# Substitutions in a nanobody against guanylate kinase

The target is guanylate kinase from Bacillota.

Target sequence: MSKGQLFIVSGPSGSGKDTILKEVLARCPRLEFSISTITRAMRKGEVEGEKYHFITKDKFLRLLEQGEFLEYNEYMGNFYGTPKTPVKKCLESGNDMILEVDVNGAEKVRSQLPDVVSIFIMPPSLEVLKKRLSGRGTETQEAILGRLKTAISEIKRASEFDYIVVNDNLECAVDNLISIIKSERSKRERMYYIIDEVLKDVGSFNW

Starting nanobody, numbered sequentially: EVQLVESGGGLVQAGGSLRLSCVASGITLGNGQNAWYRQPPGNERDWVATIHRNKLFYADSVKGRFTVSRDNAKNTLYLQMNSLEPEDTATYYCWDRRNKIWGQGTLVTVSS

A model of the two together, with the target as the first chain:
């Protein structure tokens, strides 16, 4: 069995990537999700170990010094990182893994790993994106515009990715992402072993 | 023919410097993503440094000591290695992401 594939998935807030990833992980066999390590306080509705491991800043910095992160970033005094060991174990087992990172994290991973496949989740329009960012009703117009500007800057970097998946219809977006993952499993580099397996008896085959 | 050819490796004492070159033929490096990797004796290939457009990225073990650069007029990727340590001993490989090709490598040996 060949080594698994690392997929990095990015997309702006409001792209629906969390919902897409939840459905893909539920439906696609031999696919795992990398749980990021972060230092910010847990928000309402978040569960330890589901998307994130929440740790102290001091513990994060000790793990960083020990070389335990594939990539890390800092934003507004909080650290975010991808633990190396779970990724290595998953891929060595032959399972694929999704790593959800922002565009800067994606750039750092692509810079290090020649075999990574990168996917950008795109909203269908700026109008839909603005509507999705406005949906809670508790934010000021200034906050919404700031989030929109950040999302636009991220969208401008979508051309750095191997694939773009547009989330207009959820089911179509899920099917498209699953199709990418399944297609990558069939690449020659992952399937070389089957050539030898099929031909193992050719010298002694009874015609 | 498409290829990457590394040169500039050799024997150097700890604390010394070397400059590696990787000349591309049959492709243009341009603003693409190019990288240096290294394989220490008996170990797996490790990432060293990457240049993509105007951005530079370095492994923690080489930050402040190594500099990656690219000269598009010469279609050449460079790695300037300063303050070399015995742990930097490896075969160094050039990588082009767009075409998914490796060079054949150049050996760097750092003696204590």
């Amino acid at each position: 069995m060949s080594k698994g594939q690392l997929f990095i998935v990015s997309g702006p807030s409001g792209s629906g990537k969390d919902t897409i990833l939840k459905e893909v992980l539920a439906r696609c066999p031999r696919l795992e999700f990398s749980i990021s390590t972060i230092t910010r306080a847990m928000r309402k509705g978040e569960v330890e170990g589901e998307k994130y491991h929440f740790i102290t800043k001091d513990k994060f910095l000790r793990l960083l010094e020990q070389g335990e992160f594939l990539e890390y970033n800092e934003y507004m005094g909080n650290f975010y990182g991808t633990p190396k060991t779970p990724v290595k174990k998953c891929l060595e087992s032959g399972n694929d893994m999704i790593l959800e990172v922002d565009v800067n994290g994606a750039e750092k991973v692509r810079s290090q790993l020649p075999d990574v496949v990168s996917i950008f989740i795109m909203p269908p329009s700026l109008e839909v994106l603005k509507k999705r960012l406005s949906g809670r009703g508790t934010e000021t117009q200034e906050a919404i515009l700031g989030r929109l500007k950040t999302a636009i800057s991220e969208i401008k970097r979508a051309s750095e990715f191997d694939y773009i998946v547009v989330n207009d219809n959820l089911e179509c977006a899920v099917d498209n992402l699953i199709s990418i993952i399944k297609s990558e499993r069939s690449k020659r580099e992952r399937m070389y072993y089957i050539i030898d397996e099929v031909l193992k008896d050719v010298g002694s085959f009874n015609w | 023919e498409v290829q990457l050819v590394e040169s500039g490796g050799g024997l150097v004492q700890a604390g010394g410097s070397l400059r590696l070159s990787c000349v591309a033929s049959g492709i243009t490096l341009g603003n693409g993503q190019n990288a240096w990797y290294r394989q220490p004796p008996g170990n797996e290939r490790d990432w060293v440094a990457t240049i993509h457009r105007n951005k530079l990225f370095y492994a923690d073990s080489v930050k402040g000591r190594f500099t990656v650069s690219r000269d598009n007029a010469k279609n050449t990727l460079y790695l300037q290695m300063n303050s070399l340590e015995p742990e930097d001993t490896a075969t160094y490989y050039c990588w082009d992401r767009r075409n998914k090709i490796w060079g054949q490598g150049t050996l760097v040996t750092v003696s204590s």

All structures and binding outcomes described here are computational predictions, and none comes from an assay.

## F57D

F57, in the binder's CDR2, rests against the target's helical residues E107 and S111. Under F57D, the interface is predicted to become weaker. No reliable pose emerges, but aspartate plausibly removes packing surface while bringing negative charge near E107.

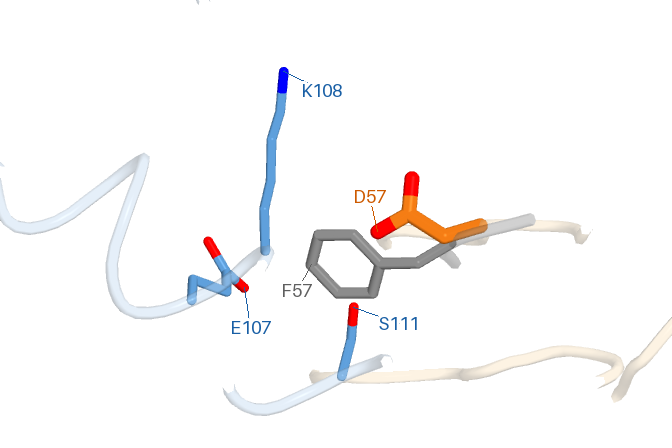
F57D beside target E107, K108 and S111, with the old side chain gray, the new one orange and target residues blue. Here and below, any dashes link polar atoms that lie close in one sampled model; the text counts only contacts that most of the models share.

## T50S, R53Q and W95F

In CDR2, T50 lies against target S111 and hydrogen-bonds to its backbone, while R53 forms a salt bridge with target E160. W95, in CDR3, meets the target's loop residue P114. Compared with the starting design, this variant is predicted to enhance affinity, and it becomes the working design.

S50 and F95 preserve their predecessors' contacts, Q53 only grazes E160, and binder Q33 loses its hydrogen bond to the target's R110 backbone. The salt bridge appears dispensable, but the contacts do not explain the gain, and no single substitution can be credited.

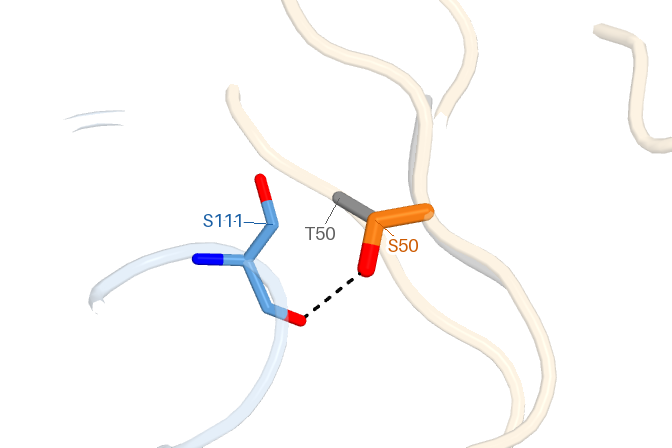
T50S beside target S111.

## H52Y, K55I and F95M

In CDR2, H52 hydrogen-bonds to target E107 and touches E160, while K55 forms a salt bridge with E107 near the like-charged target R157. F95 contacts target P114. Following these substitutions, the binder is expected to bind far less tightly. Its placement is uncertain, and disturbed polar contacts with E107 are only one possible cause.

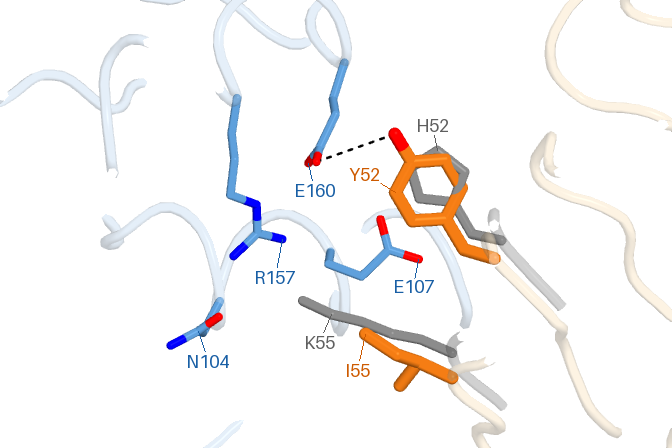
H52Y and K55I beside target N104, E107, R157 and E160.

## F57Y

In the working design, F57 packs against target E107, K108 and S111. F57Y greatly weakens predicted binding and yields no dependable pose. Tyrosine adds only a hydroxyl, so the site may lack room or a bonding partner for that group.

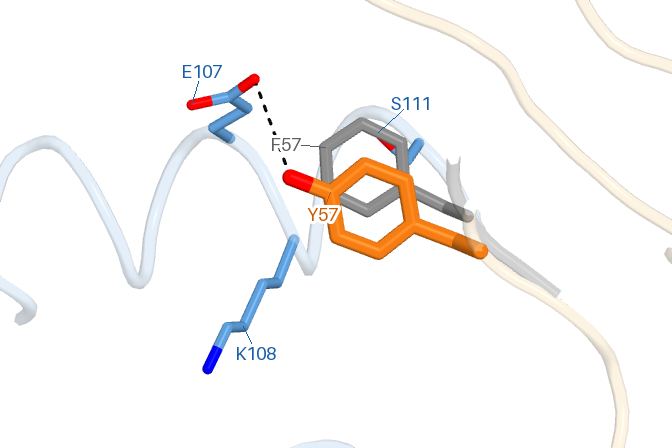
F57Y beside target E107, K108 and S111.

## K55W

K55 lies against target E107 and pairs with its charge. Under K55W, the modelled interface becomes much weaker, with no well-defined pose. Tryptophan cannot form the salt bridge, and its rigid bulk may fit poorly among the charged residues here.

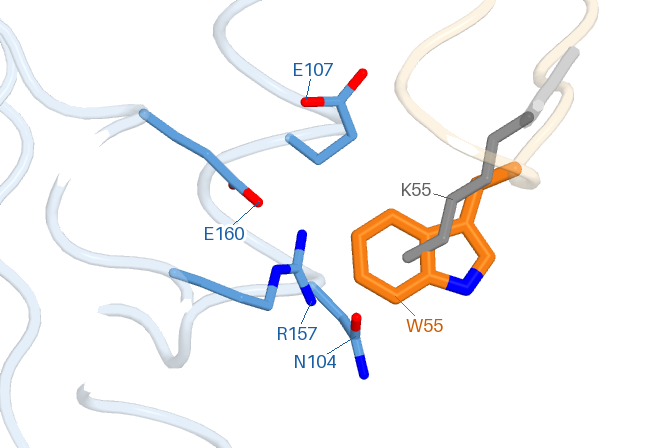
K55W beside target N104, E107, R157 and E160.

## F57L

The F57 ring covers target E107, K108 and S111. Relative to the working design, F57L is predicted to reduce affinity sharply. The binder cannot be placed reliably, and since leucine is also nonpolar, hydrophobicity alone seems insufficient here.

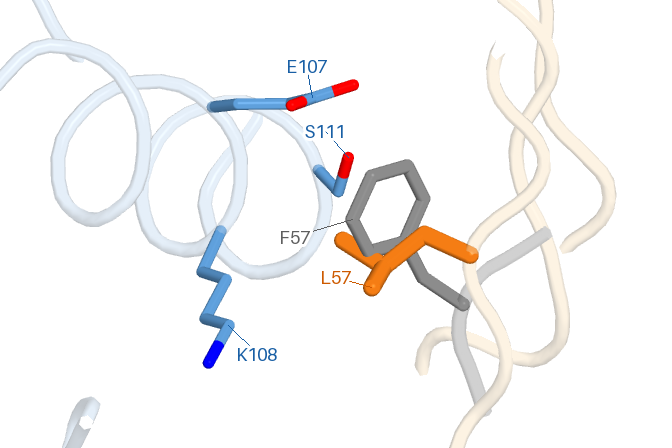
F57L beside target E107, K108 and S111.

## F57M

This variant replaces the ring contacting target E107, K108 and S111 with a flexible chain. Following F57M, the binder is expected to bind much less tightly, and its pose is unresolved. Methionine probably cannot reproduce the broad, flat surface of phenylalanine.

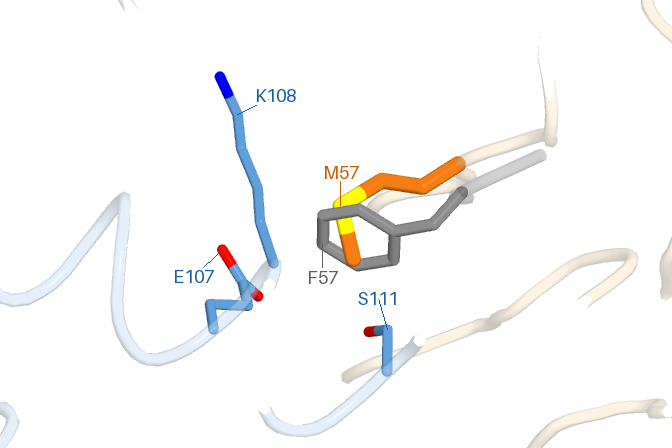
F57M beside target E107, K108 and S111.

## Q33Y, S50L and F57H

Q33, in CDR1, touches target R110 and hydrogen-bonds to S111. S50 bonds to the S111 backbone, and F57 meets that same serine along with E107 and K108. The combination greatly weakens computed binding, leaving no trustworthy pose. Crowding around S111 or loss of the phenylalanine could be responsible, but the effects cannot be separated.

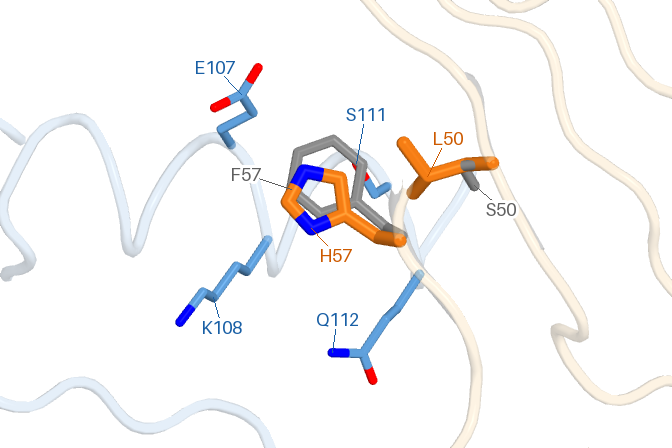
F57H and S50L, laid onto the earlier design's pose, beside target E107, K108, S111 and Q112.

## Q33L

Here Q33, which contacts target R110 and hydrogen-bonds to S111, changes alone. Under Q33L, the interface is predicted to become much stronger, and the substitution joins the working design.

L33 packs against both R110 and S111. Its hydrogen bond is gone, as is one from binder R97 to the target's L113 backbone. Leucine probably suits the aliphatic stem of R110 and avoids the cost of stripping water from an amide.

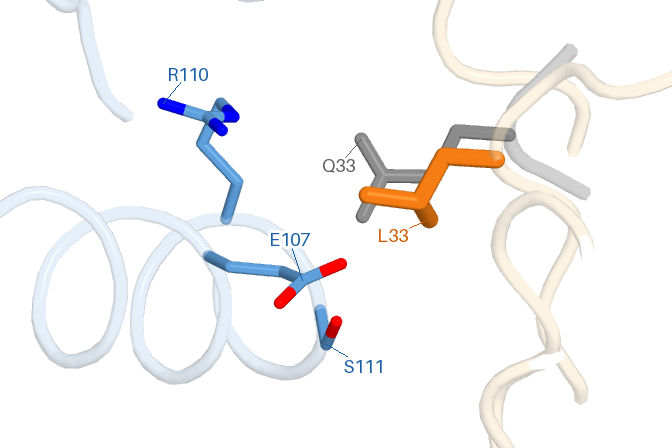
Q33L beside target E107, R110 and S111.

## F57M with L33

With L33 in place, F57 still spans target E107, K108 and S111. Compared with this working design, F57M is predicted to reduce affinity greatly. This time a pose is available: M57 reaches E107 and S111 but loses K108, consistent with a chain covering less of the helix than a ring.

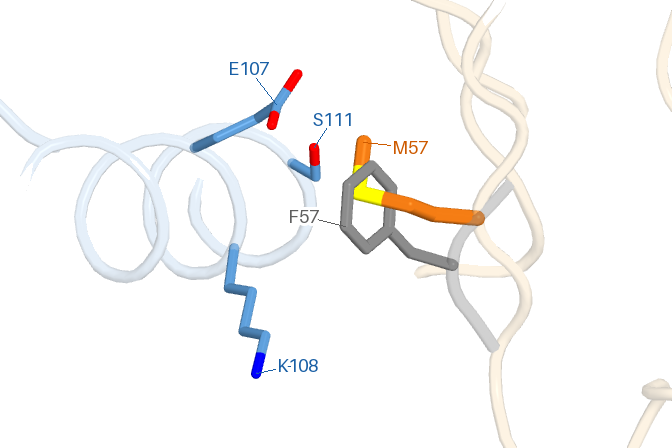
F57M beside target E107, K108 and S111.

## H52R, R97G and K100Y

H52 hydrogen-bonds to target E107 and touches E160. In CDR3, R97 lies against the like-charged target R110, bonds to the P114 and V116 backbones and forms a salt bridge with D162, while K100 merely brushes P114. Following these substitutions, the binder is expected to bind far less tightly, with no credible pose. Glycine cannot supply the arginine's side-chain contacts, a plausible cause that this variant does not isolate.

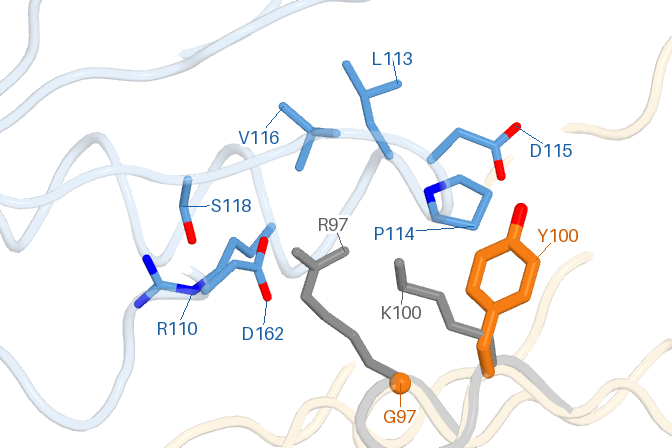
R97G and K100Y, laid onto the earlier design's pose, near target R110, P114, V116 and D162.

## F57I

F57I puts a branched aliphatic side chain in place of the ring against target E107, K108 and S111. It severely weakens predicted binding and leaves the pose uncertain. As with leucine and methionine, the likely shortcoming is shape.

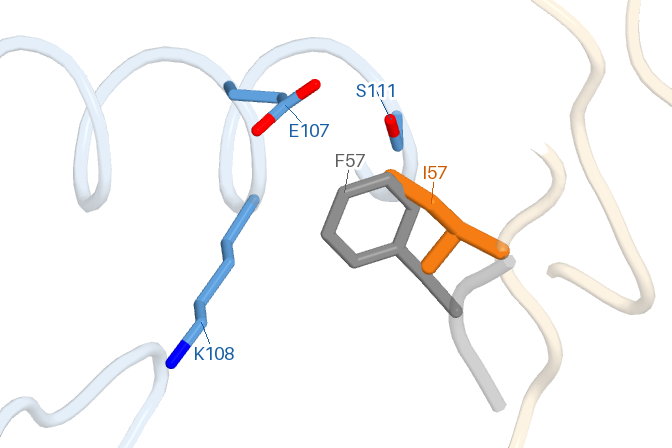
F57I beside target E107, K108 and S111.

## H52T

H52 packs against target E107 and E160 and hydrogen-bonds to the former. Under H52T, the modelled interface becomes stronger, and the substitution is carried forward.

T52 keeps the packing and hydrogen bond with E107 but no longer reaches E160. Binder N54 now touches E107 and hydrogen-bonds to both glutamates, while K55 loses its contact and salt bridge with E107 and its proximity to target R157. The smaller threonine may let CDR2 settle into a better hydrogen-bonding arrangement with less charge repulsion.

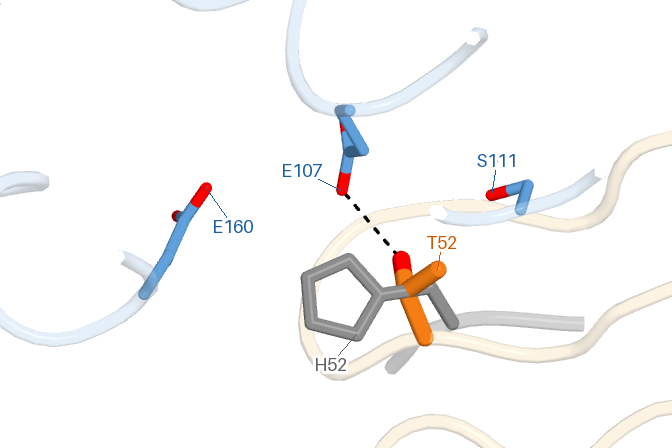
H52T beside target E107, S111 and E160.

## R97K

R97 now rests on target R110, bonds to the V116 backbone and pairs with D162. Relative to the working design, R97K is predicted to reduce affinity.

K97 hydrogen-bonds to the P114 and V116 backbones but loses the R110 packing and the salt bridge, and binder K100 comes near the like-charged target K187. Positive charge alone seems inadequate, perhaps because arginine's longer reach and broad guanidinium group serve several partners at once.

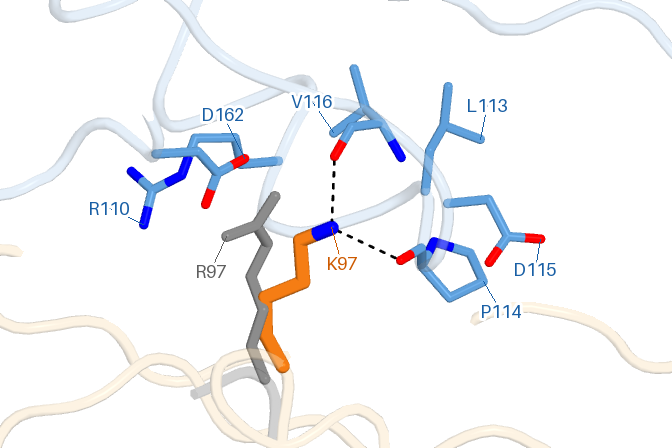
R97K near target R110, P114, V116 and D162.

## F95Q

F95 sits against target P114. Following F95Q, the binder is expected to bind less tightly.

Q95 makes only marginal contact with the proline. Binder R97 shifts to touch P114 and bond to the target's R110 and L113 backbones, giving up its R110 packing, V116 hydrogen bond and D162 salt bridge. An aromatic face probably suits the proline ring and may also help position R97.

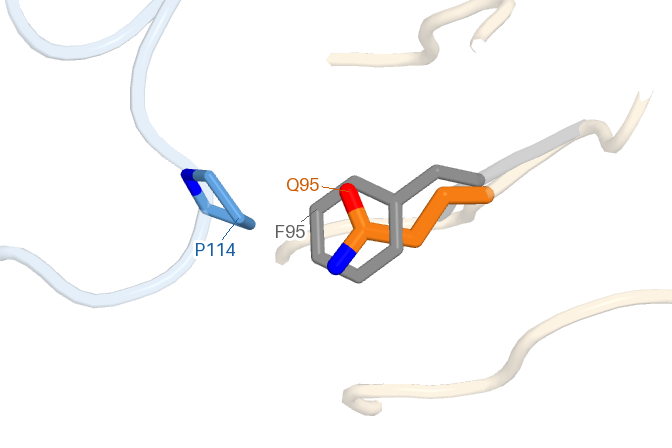
F95Q beside target P114.

## L33W

L33 lies against target R110 and S111. L33W greatly weakens computed binding.

W33 keeps R110 but exchanges S111 for E107. Binder K55 regains contact with E107, and R97 adds a bond to the target's P114 backbone. These additions evidently do not compensate, and the indole may be too large to sit where leucine does.

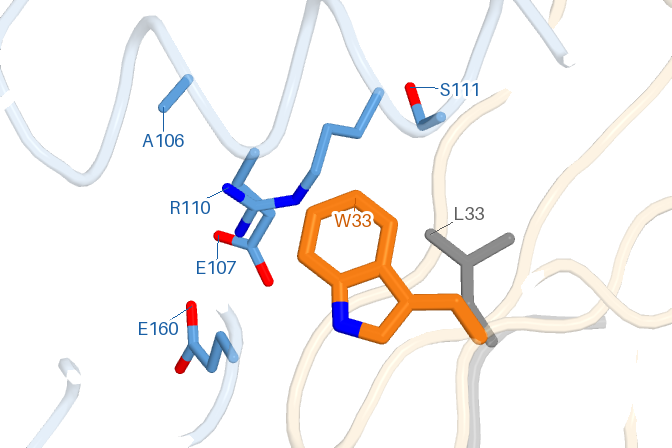
L33W beside target A106, E107, R110, S111 and E160.

## The final design

The best design overall carries Q33L, T50S, H52T, R53Q and W95F. It has a confidently modelled interface and is predicted to bind far more tightly than the starting nanobody.

Final sequence: EVQLVESGGGLVQAGGSLRLSCVASGITLGNGLNAWYRQPPGNERDWVASITQNKLFYADSVKGRFTVSRDNAKNTLYLQMNSLEPEDTATYYCFDRRNKIWGQGTLVTVSS

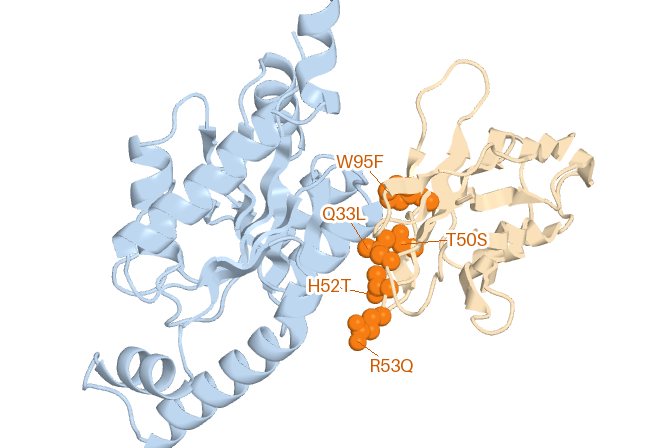
The final complex, with the target pale blue, the binder pale orange and side chains that differ from the start as orange spheres.

## What the target wants from a binder

Against the target helix spanning E107 to Q112, the predictions favor phenylalanine at binder position 57 and a medium-sized nonpolar residue, leucine, at 33. Small polar residues complete this face: S50 bonds to the S111 backbone, T52 to E107, and N54 to E107 and E160. Salt bridges to these glutamates appear unnecessary.

At the adjoining loops, the predictions favor an aromatic residue at 95 against target P114, and arginine at 97 to reach V116 and D162. Framework residues Y37, W47 and W102 also contact the target from S111 to P114, although their contributions are untested.

The predictions argue against every tested replacement of F57, even tyrosine, and against tryptophan at 33 or 55, glutamine at 95 and lysine at 97.